# Notebook: a nanobody against a bacterial thiol:disulfide interchange protein

Tryptophan is the most distinctive feature of this site: two of them stand on the target's helices, within reach of a single binder side chain. Around them lie a greasy patch, a few charged residues and some exposed loop backbone. The target is a thiol:disulfide interchange protein from unclassified Betaproteobacteria, possibly one domain of it; such proteins help make, break or rearrange disulfide bonds. Every structure and every outcome described here was computed, and none was measured.

Target sequence: MNAILSNPNCPYCKRFEEDLAKLDDITVYILPWAVVKPESVRQAKAVWCSKDRVKAWNDLMFRRIEPQAPTDCDNPIEKIIEFGRNLGANSTPTWFVETGERYSGAMPLEEVRKLLDGASPPKR

Starting nanobody sequence: QVQLVESGGGLVQAGGSLRLSCAASGFETRMFRNYWYRQAPGKEREWVAAIGSMSWLQEYADSVKGRFTISRDNAKNTVYLQMNSLKPEDTAVYYCYVGIAMFYWGQGTQVTVSA

Folding the sequences together gives this model.
């Protein structure tokens, strides 16, 4: 599992990320894809502007703790939105395995495990 | 249009240093995890180093830890690989690669380390 276009106002994204965190043998890279609601943009920018972005994201997704950082730092959130749209992503979460294959929507961990085992990972 | 262009390769004696550059266009490198890979003749491509996006974590293959340093300059949209204490075993074509979501590879830059 390599990348997820994920959104803090998407319940499926929250559940999916929580489930993926139970796997201790994969690395998941979050792309805050701030579609759906205008507050998603503000939240994603505040996360990016935080000193510890990963902690700020996890607090928002799993603990409903709003990020406190300002939203006016130099950040790529608008570019991430465009990236997902240019790929043709149309749902959250949209996610990618290490072979580049794209999947739409959250899945049970058993199905995710099958797809990850079928992919040929890059070495690290 | 997305493009990755490696540069900075060359011939160097063992114990020497080189700095490789991966200039990106069409996207911002800070959006994605960036990697360096290398491939010696007749061998499989192997991972060398990675630098994260949100976490900004740097990771290295065991064979290069302590000798190589990956870094990113956001203003130049460029990822670097500083290679110190080079060994003949480091001889390879070095490729930059953008994150697992993108599947973009550069064309590679040759590094040759003479004994």
């Amino acid at each position: 599992m390599n990348a997820i276009l994920s959104n803090p106002n998407c319940p499926y994204c929250k559940r999916f990320e929580e489930d993926l965190a139970k796997l201790d043998d994969i690395t998941v890279y979050i792309l805050p894809w701030a579609v759906v609601k205008p507050e998603s943009v503000r939240q994603a920018k505040a996360v990016w502007c935080s000193k510890d972005r990963v902690k700020a994201w996890n607090d928002l997704m799993f603990r409903r703790i709003e990020p406190q950082a300002p939203t006016d730092c130099d950040n790529p959130i608008e570019k991430i939105i465009e990236f997902g749209r240019n790929l043709g992503a149309n749902s959250t979460p949209t996610w990618f395995v290490e072979t580049g294959e794209r999947y739409s929507g959250a899945m049970p961990l058993e199905e995710v495990r099958k797809l990850l085992d079928g992919a040929s990972p890059p070495k690290r | 249009q997305v493009q990755l262009v490696e540069s900075g390769g060359g011939l160097v004696q063992a114990g020497g240093s080189l700095r490789l550059s991966c200039a990106a266009s069409g996207f911002e490198t800070r959006m994605f995890r960036n990697y360096w890979y290398r491939q010696a003749p007749g061998k499989e491509r192997e991972w060398v180093a990675a630098i994260g996006s949100m976490s900004w974590l740097q990771e290295y293959a065991d064979s290069v830890k302590g000798r190589f340093t990956i870094s990113r300059d956001n203003a130049k949209n460029t990822v670097y690989l500083q290679m110190n204490s080079l060994k003949p075993e480091d001889t390879a074509v070095y490729y930059c690669y953008v994150g697992i979501a993108m599947f973009y590879w550069g064309q590679g830059t040759q590094v040759t380390v003479s004994a």

Numbering runs sequentially along each chain and is not an antibody scheme. The two tryptophans are W48 and W57 of the target, and the binder's M54, in CDR2, reached both. CDR1 of the binder covered the target's D74–P76 loop and the nearby F83, while CDR3 ran towards the E98–G100 stretch.

## 1. R30D/F103G

Two mutations were made to the starting design. R30, in CDR1, formed a salt bridge with the target's D74, and its side chain hydrogen-bonded to the backbone of D74 and N75 while lying against P76. F103, in CDR3, rested on the target's E98, T99 and G100. R30D reversed a charge and F103G removed a side chain.

Predicted binding was greatly reduced, and the starting design stayed the running best. The complex was not placed reliably, so new contacts cannot be read. An acid facing D74 would probably repel it, but the pair does not show how much each mutation contributed.

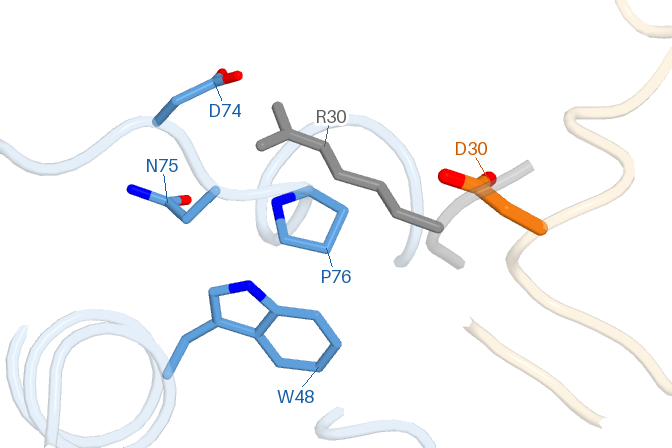
Close-up of R30D near target residues W48, D74, N75 and P76, with the old side chain gray, the new one orange and the target's residues blue. Each close-up shows one of several predicted models, with close polar atoms joined by dashes; the discussion ignores those that don't recur across predictions.

## 2. F32L/S55R

F32, in CDR1, sat against the target's L31 and F83. S55, in CDR2, made only marginal contact with the target's V54. The mutations swapped an aromatic ring for a smaller aliphatic group and a small polar residue for a long, charged one.

This design was much less likely to bind, by the model, so the starting design was kept. No trustworthy pose came with it. Loss of the ring and the bulk or charge of the new arginine are both possible causes, and this design cannot separate them.

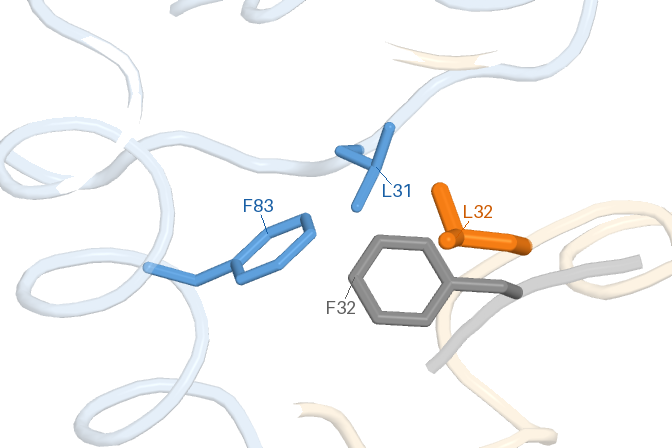
Close-up of F32L near target residues L31 and F83.

## 3. R30D

Here R30D was made alone on the starting design, replacing the arginine that paired with the target's D74 and held the backbone of D74 and N75.

The mutation was computed to be strongly unfavorable, and the running best did not change. The model again offered no dependable pose. With F103 intact, the charge reversal was enough for a large predicted loss, plausibly because two acids now faced each other.

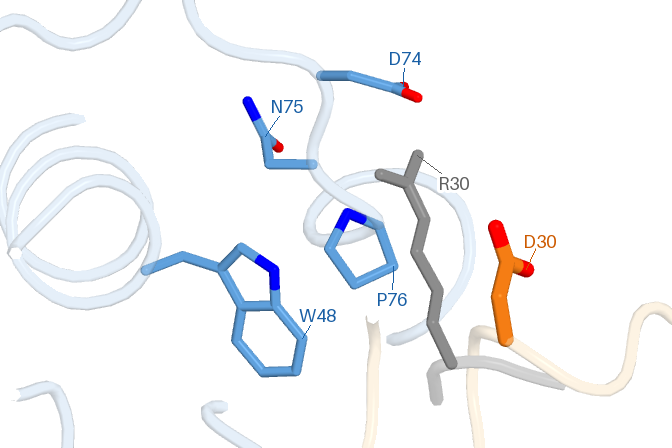
Close-up of R30D, made alone, near target residues W48, D74, N75 and P76.

## 4. R30P/I100A

R30P replaced the same arginine with a rigid, uncharged residue. I100A trimmed a CDR3 side chain that lay against the target's Y29.

Predicted binding fell sharply, and the starting design remained in place. The binder's position was too uncertain to list contacts. Proline cannot supply the positive charge that D74 had met, and alanine offers less surface to Y29; the loss cannot be divided between them.

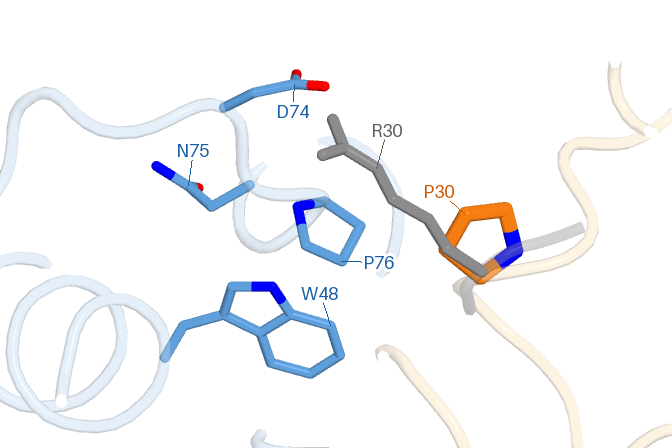
Close-up of R30P near target residues W48, D74, N75 and P76.

## 5. M102G

M102, in CDR3, touched the target's F83. Glycine took away its whole side chain.

Predicted binding was essentially unchanged, and the starting design was retained. G102 only grazed the target's T99 and G100. Nearby, the binder's I100 now met F83, A101 met L87 and Y97 met P122. These replacement contacts may have made up for the lost methionine.

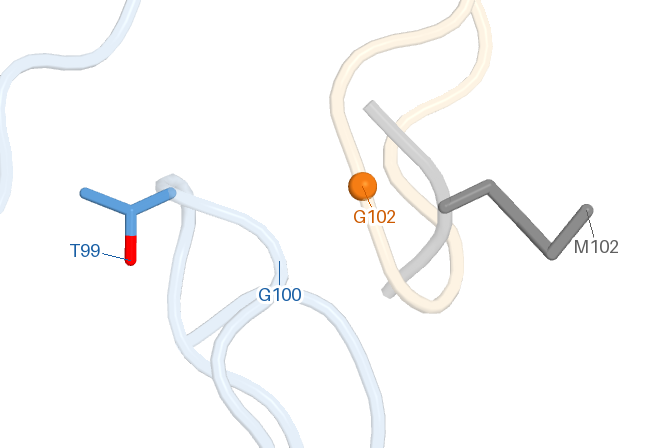
Close-up of M102G near target residues T99 and G100, with the old binder laid onto the new pose.

## 6. E28V

E28, at the start of CDR1, lay against the target's K79. Valine is smaller and carries no charge.

The mutation was predicted to diminish binding by a large margin, leaving the running best as it was. No pose was firm enough to interpret. A likely reason is that valine lacks the negative charge that suits a neighboring lysine.

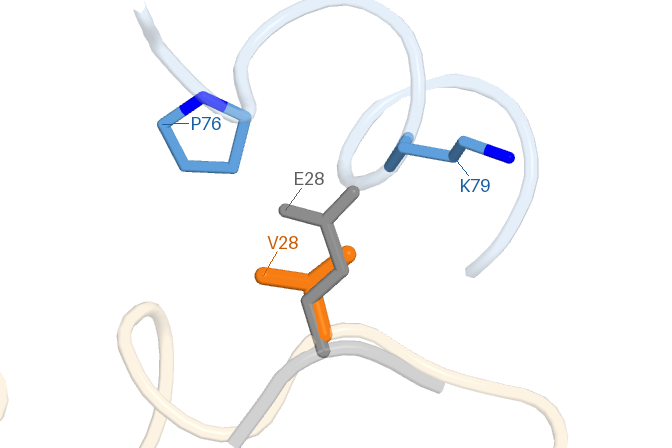
Close-up of E28V near target residues P76 and K79, with the variant laid onto the earlier design's pose.

## 7. R30N/M102Y

R30N kept a polar side chain opposite the target's D74 and N75 but dropped the positive charge. M102Y put a larger aromatic residue where methionine had touched the target's F83.

By the model, this design was far less likely to bind, and it was not carried forward. Its interface could not be resolved. Asparagine cannot form arginine's salt bridge with D74, although M102Y may also have contributed.

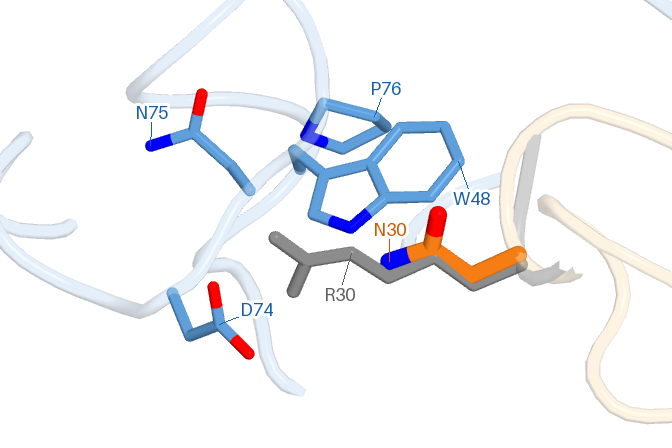
Close-up of R30N near target residues W48, D74, N75 and P76.

## 8. I100G

I100 covered the target's Y29 from CDR3. This time glycine replaced it, with R30 untouched.

Predicted binding was greatly reduced, and the starting design was kept. The model could not settle on a pose. Removing the hydrophobic side chain probably left Y29 poorly covered.

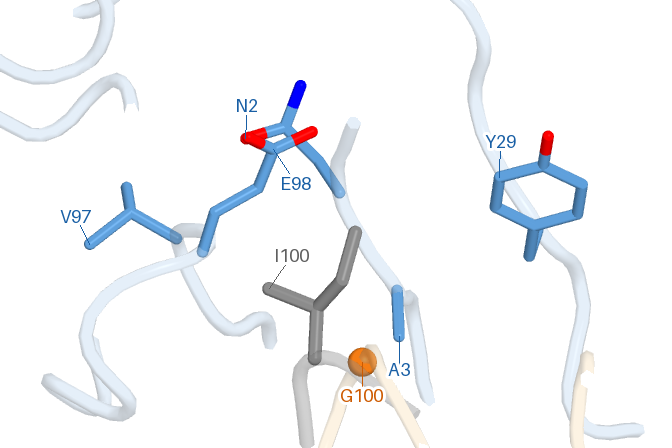
Close-up of I100G near target residues N2, A3, Y29, V97 and E98.

## 9. R30H

Histidine replaced the arginine that bridged to the target's D74 and held the D74–N75 backbone. It is polar and shorter, and mostly uncharged at neutral pH.

The outcome was computed to be highly unfavorable, so R30 stayed. Once more there was no secure view of the contacts. Histidine probably lacks the reach and dependable positive charge that arginine brings to D74.

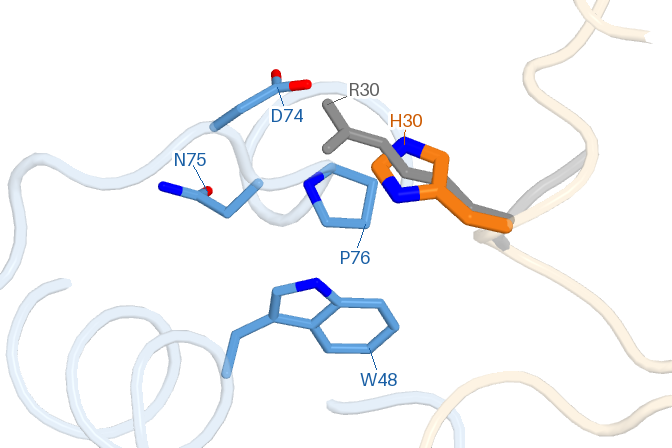
Close-up of R30H near target residues W48, D74, N75 and P76.

## 10. F103R

F103 lay over the target's E98, T99 and G100. Arginine exchanged its greasy ring for a long, positively charged chain.

Predicted binding was improved, and F103R was carried forward as the running best. The R103 side chain hydrogen-bonded to the backbone of T99 and lay against T99 and G100, while the binder's I100 gained contact with the target's M1. A polar chain may suit this exposed loop better because it can bond to the backbone there.

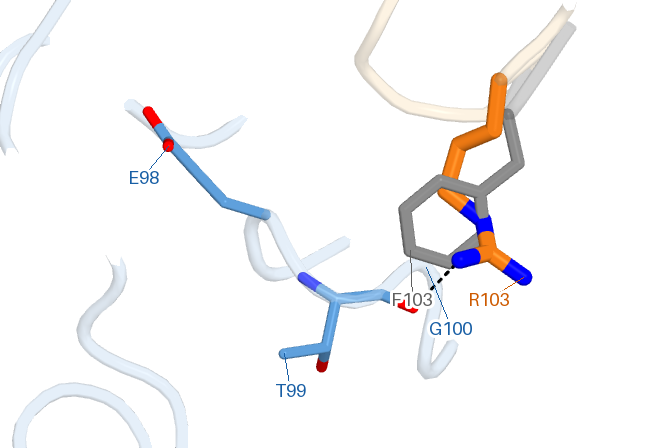
Close-up of F103R near target residues E98, T99 and G100.

## 11. R103P

This mutation acted on the newly placed R103, which bonded to T99's backbone and touched G100. Proline is compact and has no polar side chain.

Predicted binding was reduced, and R103 was kept. P103 still touched T99 but made no hydrogen bond. Elsewhere in CDR3, I100 moved from M1 to F83, A101 exchanged F83 for L87, and M102 lost F83. The missing side-chain hydrogen bond is a plausible cause, along with the rearranged loop.

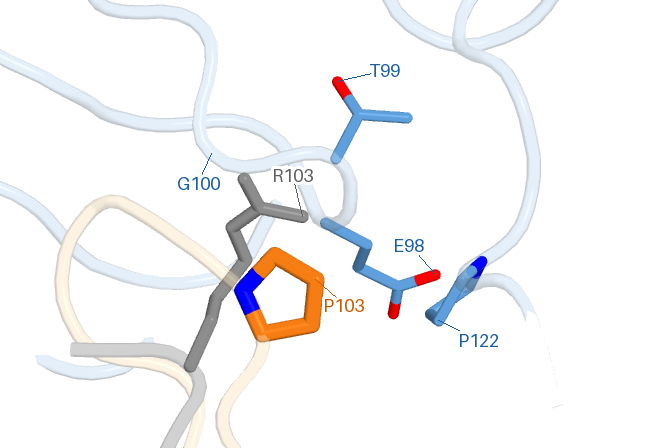
Close-up of R103P near target residues E98, T99, G100 and P122.

## 12. F32N/R33L

Both mutations fell in CDR1 of the running best. F32 met the target's L31 and F83, and its neighbor R33 lay against M1 and Y29. F32N put a polar group in a greasy spot; R33L removed a charge.

This design was much less likely to bind, by the model, and the running best stood. The pose was too doubtful to give contacts. Asparagine is a poor match for L31 and F83, but the share owed to R33L remained open.

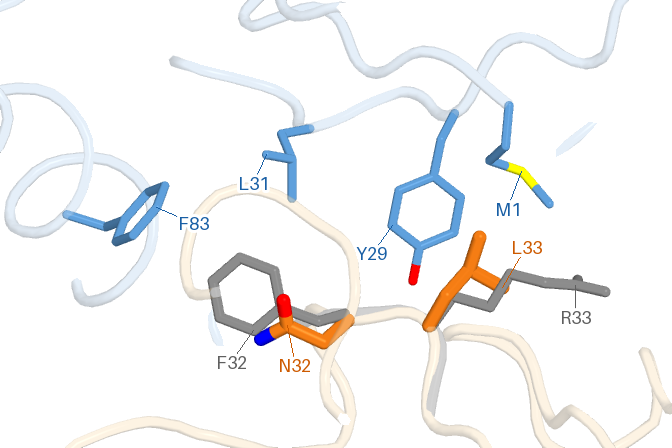
Close-up of F32N and R33L near target residues M1, Y29, L31 and F83, with the variant laid onto the earlier design's pose.

## 13. F32L

F32L was now made alone on the running best, again replacing the ring that sat between the target's L31 and F83.

The mutation was predicted to diminish binding severely, and F32 was retained. This time the contacts could be read: L32 kept F83 but lost L31. The backbone hydrogen bond from the binder's S53 to the target's R53 also disappeared, as did I100's contact with M1. Leucine is hydrophobic too, so the smaller size and missing ring are the likely problem.

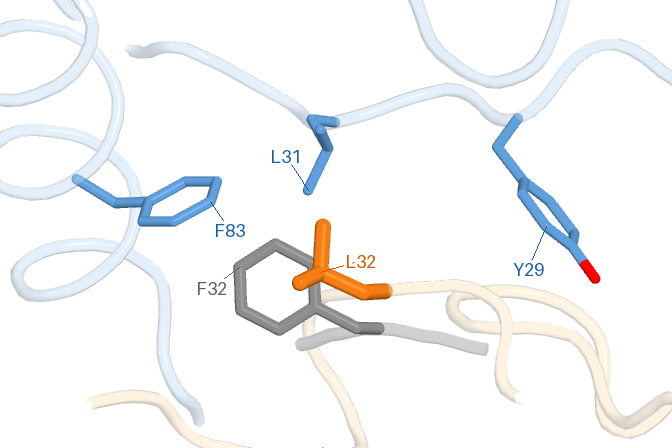
Close-up of F32L near target residues Y29, L31 and F83.

## 14. S53A/I100M

S53, in CDR2, used its backbone to hydrogen-bond to the target's R53. I100 touched the target's M1. S53A removed a hydroxyl, and I100M supplied a longer, more flexible hydrophobic chain.

Predicted binding was improved, and both mutations joined F103R in the running best. A53 kept the backbone hydrogen bond. M100 lay against the target's A3, Y29 and L31, a broader hydrophobic contact that may explain the gain. The two mutations were never separated, however, so the credit stays shared.

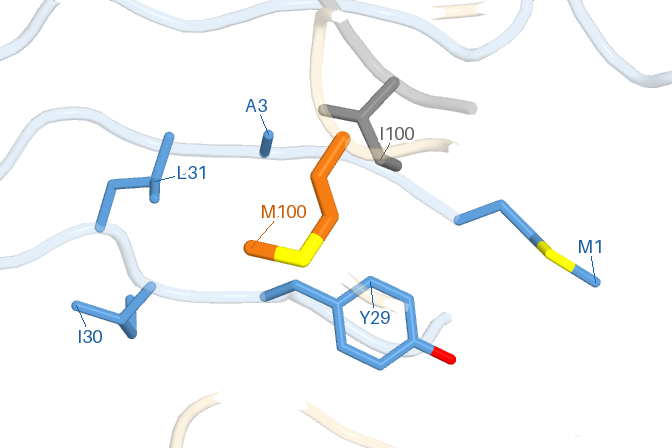
Close-up of I100M near target residues M1, A3, Y29, I30 and L31.

## 15. Y35W

Y35, at the end of CDR1, made slight contact with the target's M1. Tryptophan is larger and still aromatic.

Predicted binding was reduced, and Y35 was kept. W35 actually made fuller contact, with M1 and Y29. The contacts therefore do not explain the loss; the extra bulk may have carried a cost they do not show.

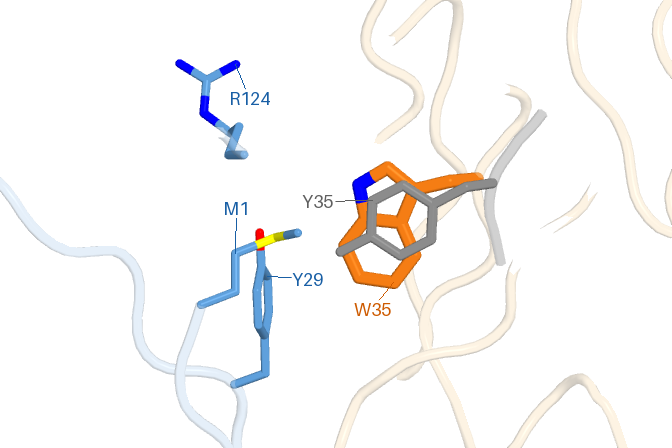
Close-up of Y35W near target residues M1, Y29 and R124.

## 16. R33L

R33L was made alone, on the running best. There R33 lay against the target's Y29.

The mutation was computed to be very unfavorable, and R33 stayed. The model gave no usable pose. Leucine could still offer a greasy surface, so the likely loss is arginine's charge and polarity beside the tyrosine ring.

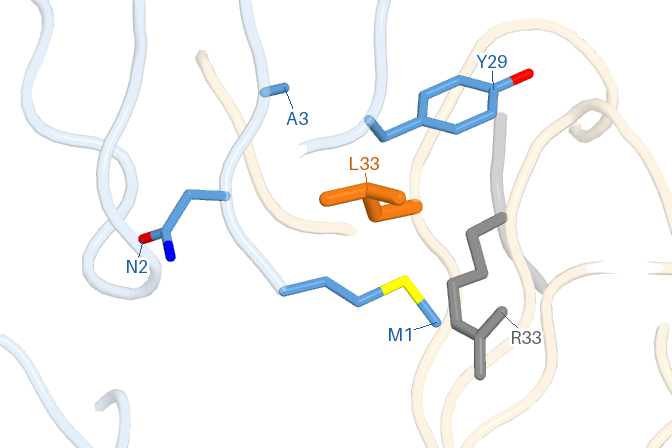
Close-up of R33L near target residues M1, N2, A3 and Y29.

## 17. M54I

M54 reached into the tryptophan pocket, touching the target's I30, P32, W48, R53 and W57. Isoleucine is also hydrophobic, but shorter and branched.

Predicted binding was greatly reduced, and M54 was retained. I54 kept every one of those contacts except W57. Its shorter reach probably accounts for that gap, though one lost contact may not explain so large a drop.

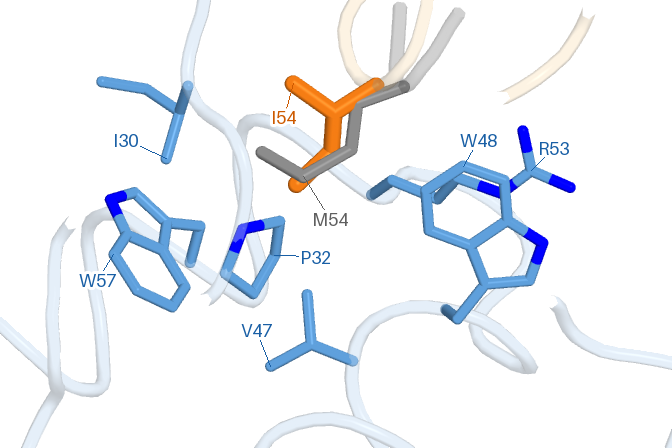
Close-up of M54I near target residues I30, P32, V47, W48, R53 and W57.

## 18. S55E

S55 only brushed the target's V54. Glutamate brought a larger, negatively charged side chain.

By the model, the design was far less likely to bind, and S55 stayed. E55 found no lasting contact on the target, and the binder's R30 lost its hydrogen bond to D74's backbone and its packing there. Size or charge at position 55 may have disturbed the fit, but the contacts do not say which.

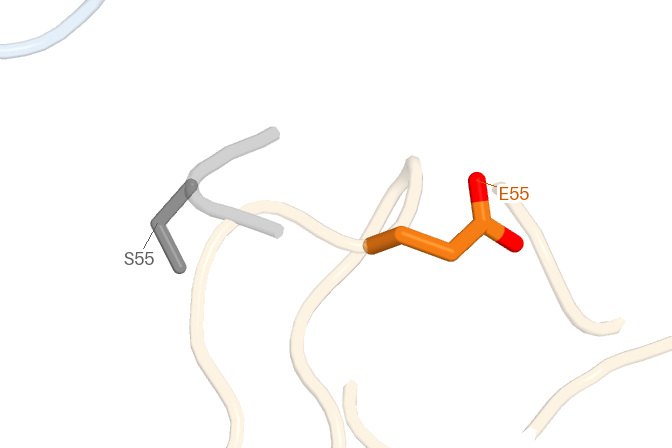
Close-up of S55E, with the old binder laid onto the new pose and no target residue close enough to be drawn.

## 19. Y35M/R103A

Y35 lightly touched the target's M1. In the running best, R103's side chain hydrogen-bonded to the backbone of both E98 and T99 and lay against T99 and G100. Y35M removed an aromatic ring, and R103A removed a long, charged chain.

Predicted binding was greatly reduced, so neither mutation was kept. Neither M35 nor A103 held a steady contact. M100 lost Y29 and L31, and A101 exchanged F83 for L87, while E28 gained a salt bridge with K79. Alanine cannot make arginine's hydrogen bonds, but the contribution of Y35M is unknown.

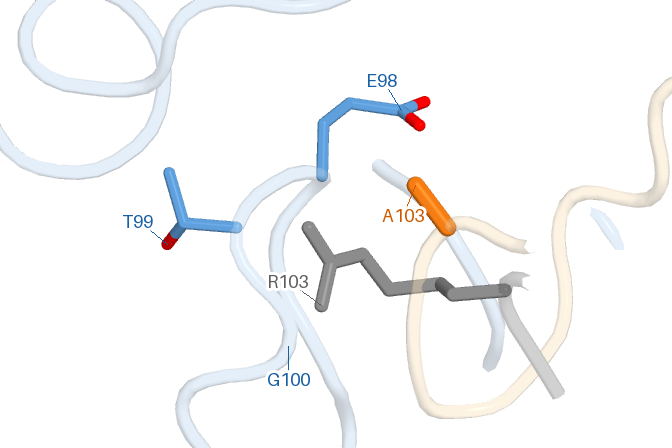
Close-up of R103A near target residues E98, T99 and G100.

## The overall best design

The overall best was the starting nanobody carrying S53A, I100M and F103R. Its predicted binding was far better than the starting design's, with moderate confidence in the modelled interface.

Final nanobody sequence: QVQLVESGGGLVQAGGSLRLSCAASGFETRMFRNYWYRQAPGKEREWVAAIGAMSWLQEYADSVKGRFTISRDNAKNTVYLQMNSLKPEDTAVYYCYVGMAMRYWGQGTQVTVSA

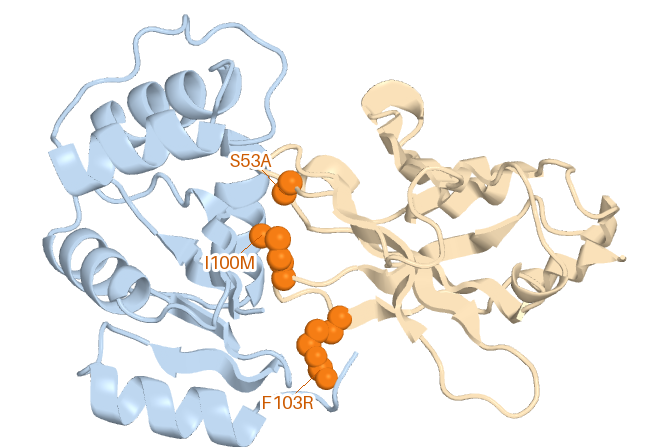
The whole final complex, with the target pale blue, the binder pale orange and the side chains that differ from the start shown as orange spheres.

## What this target wants from a binder

The predictions favor a positive, long side chain at binder position 30, facing the target's D74 and the D74–N75 backbone. Aspartate and histidine each failed there alone in the model, and asparagine and proline did no better in pairs. Arginine is also favored at position 33, beside Y29, where leucine was predicted to be very costly. At position 28, an acid near K79 looks preferable to valine.

The greasy part of the site asks for shape as well as hydrophobicity. Position 32 favors phenylalanine against L31 and F83, since even leucine brought a large predicted loss. Position 54 favors methionine, long enough to reach W48 and W57 together. Position 100 needs a sizeable hydrophobic side chain near Y29: glycine was strongly unfavorable, and methionine was part of an improved design, though its share was not separated from S53A's.

At position 103, arginine suits the exposed E98–G100 backbone better than phenylalanine or proline, by the predictions. Alanine and glycine appeared there only in losing pairs. Position 102 seems less demanding, as glycine cost nothing noticeable in the starting design. Position 55 is best left small: glutamate was strongly unfavorable, and arginine fared badly alongside F32L. Tyrosine is favored at position 35 over tryptophan, while methionine was tried only with R103A. Above all, the predictions advise against putting an acid opposite D74, shortening the side chains that reach Y29 and the tryptophans, or counting a new contact as a gain in itself.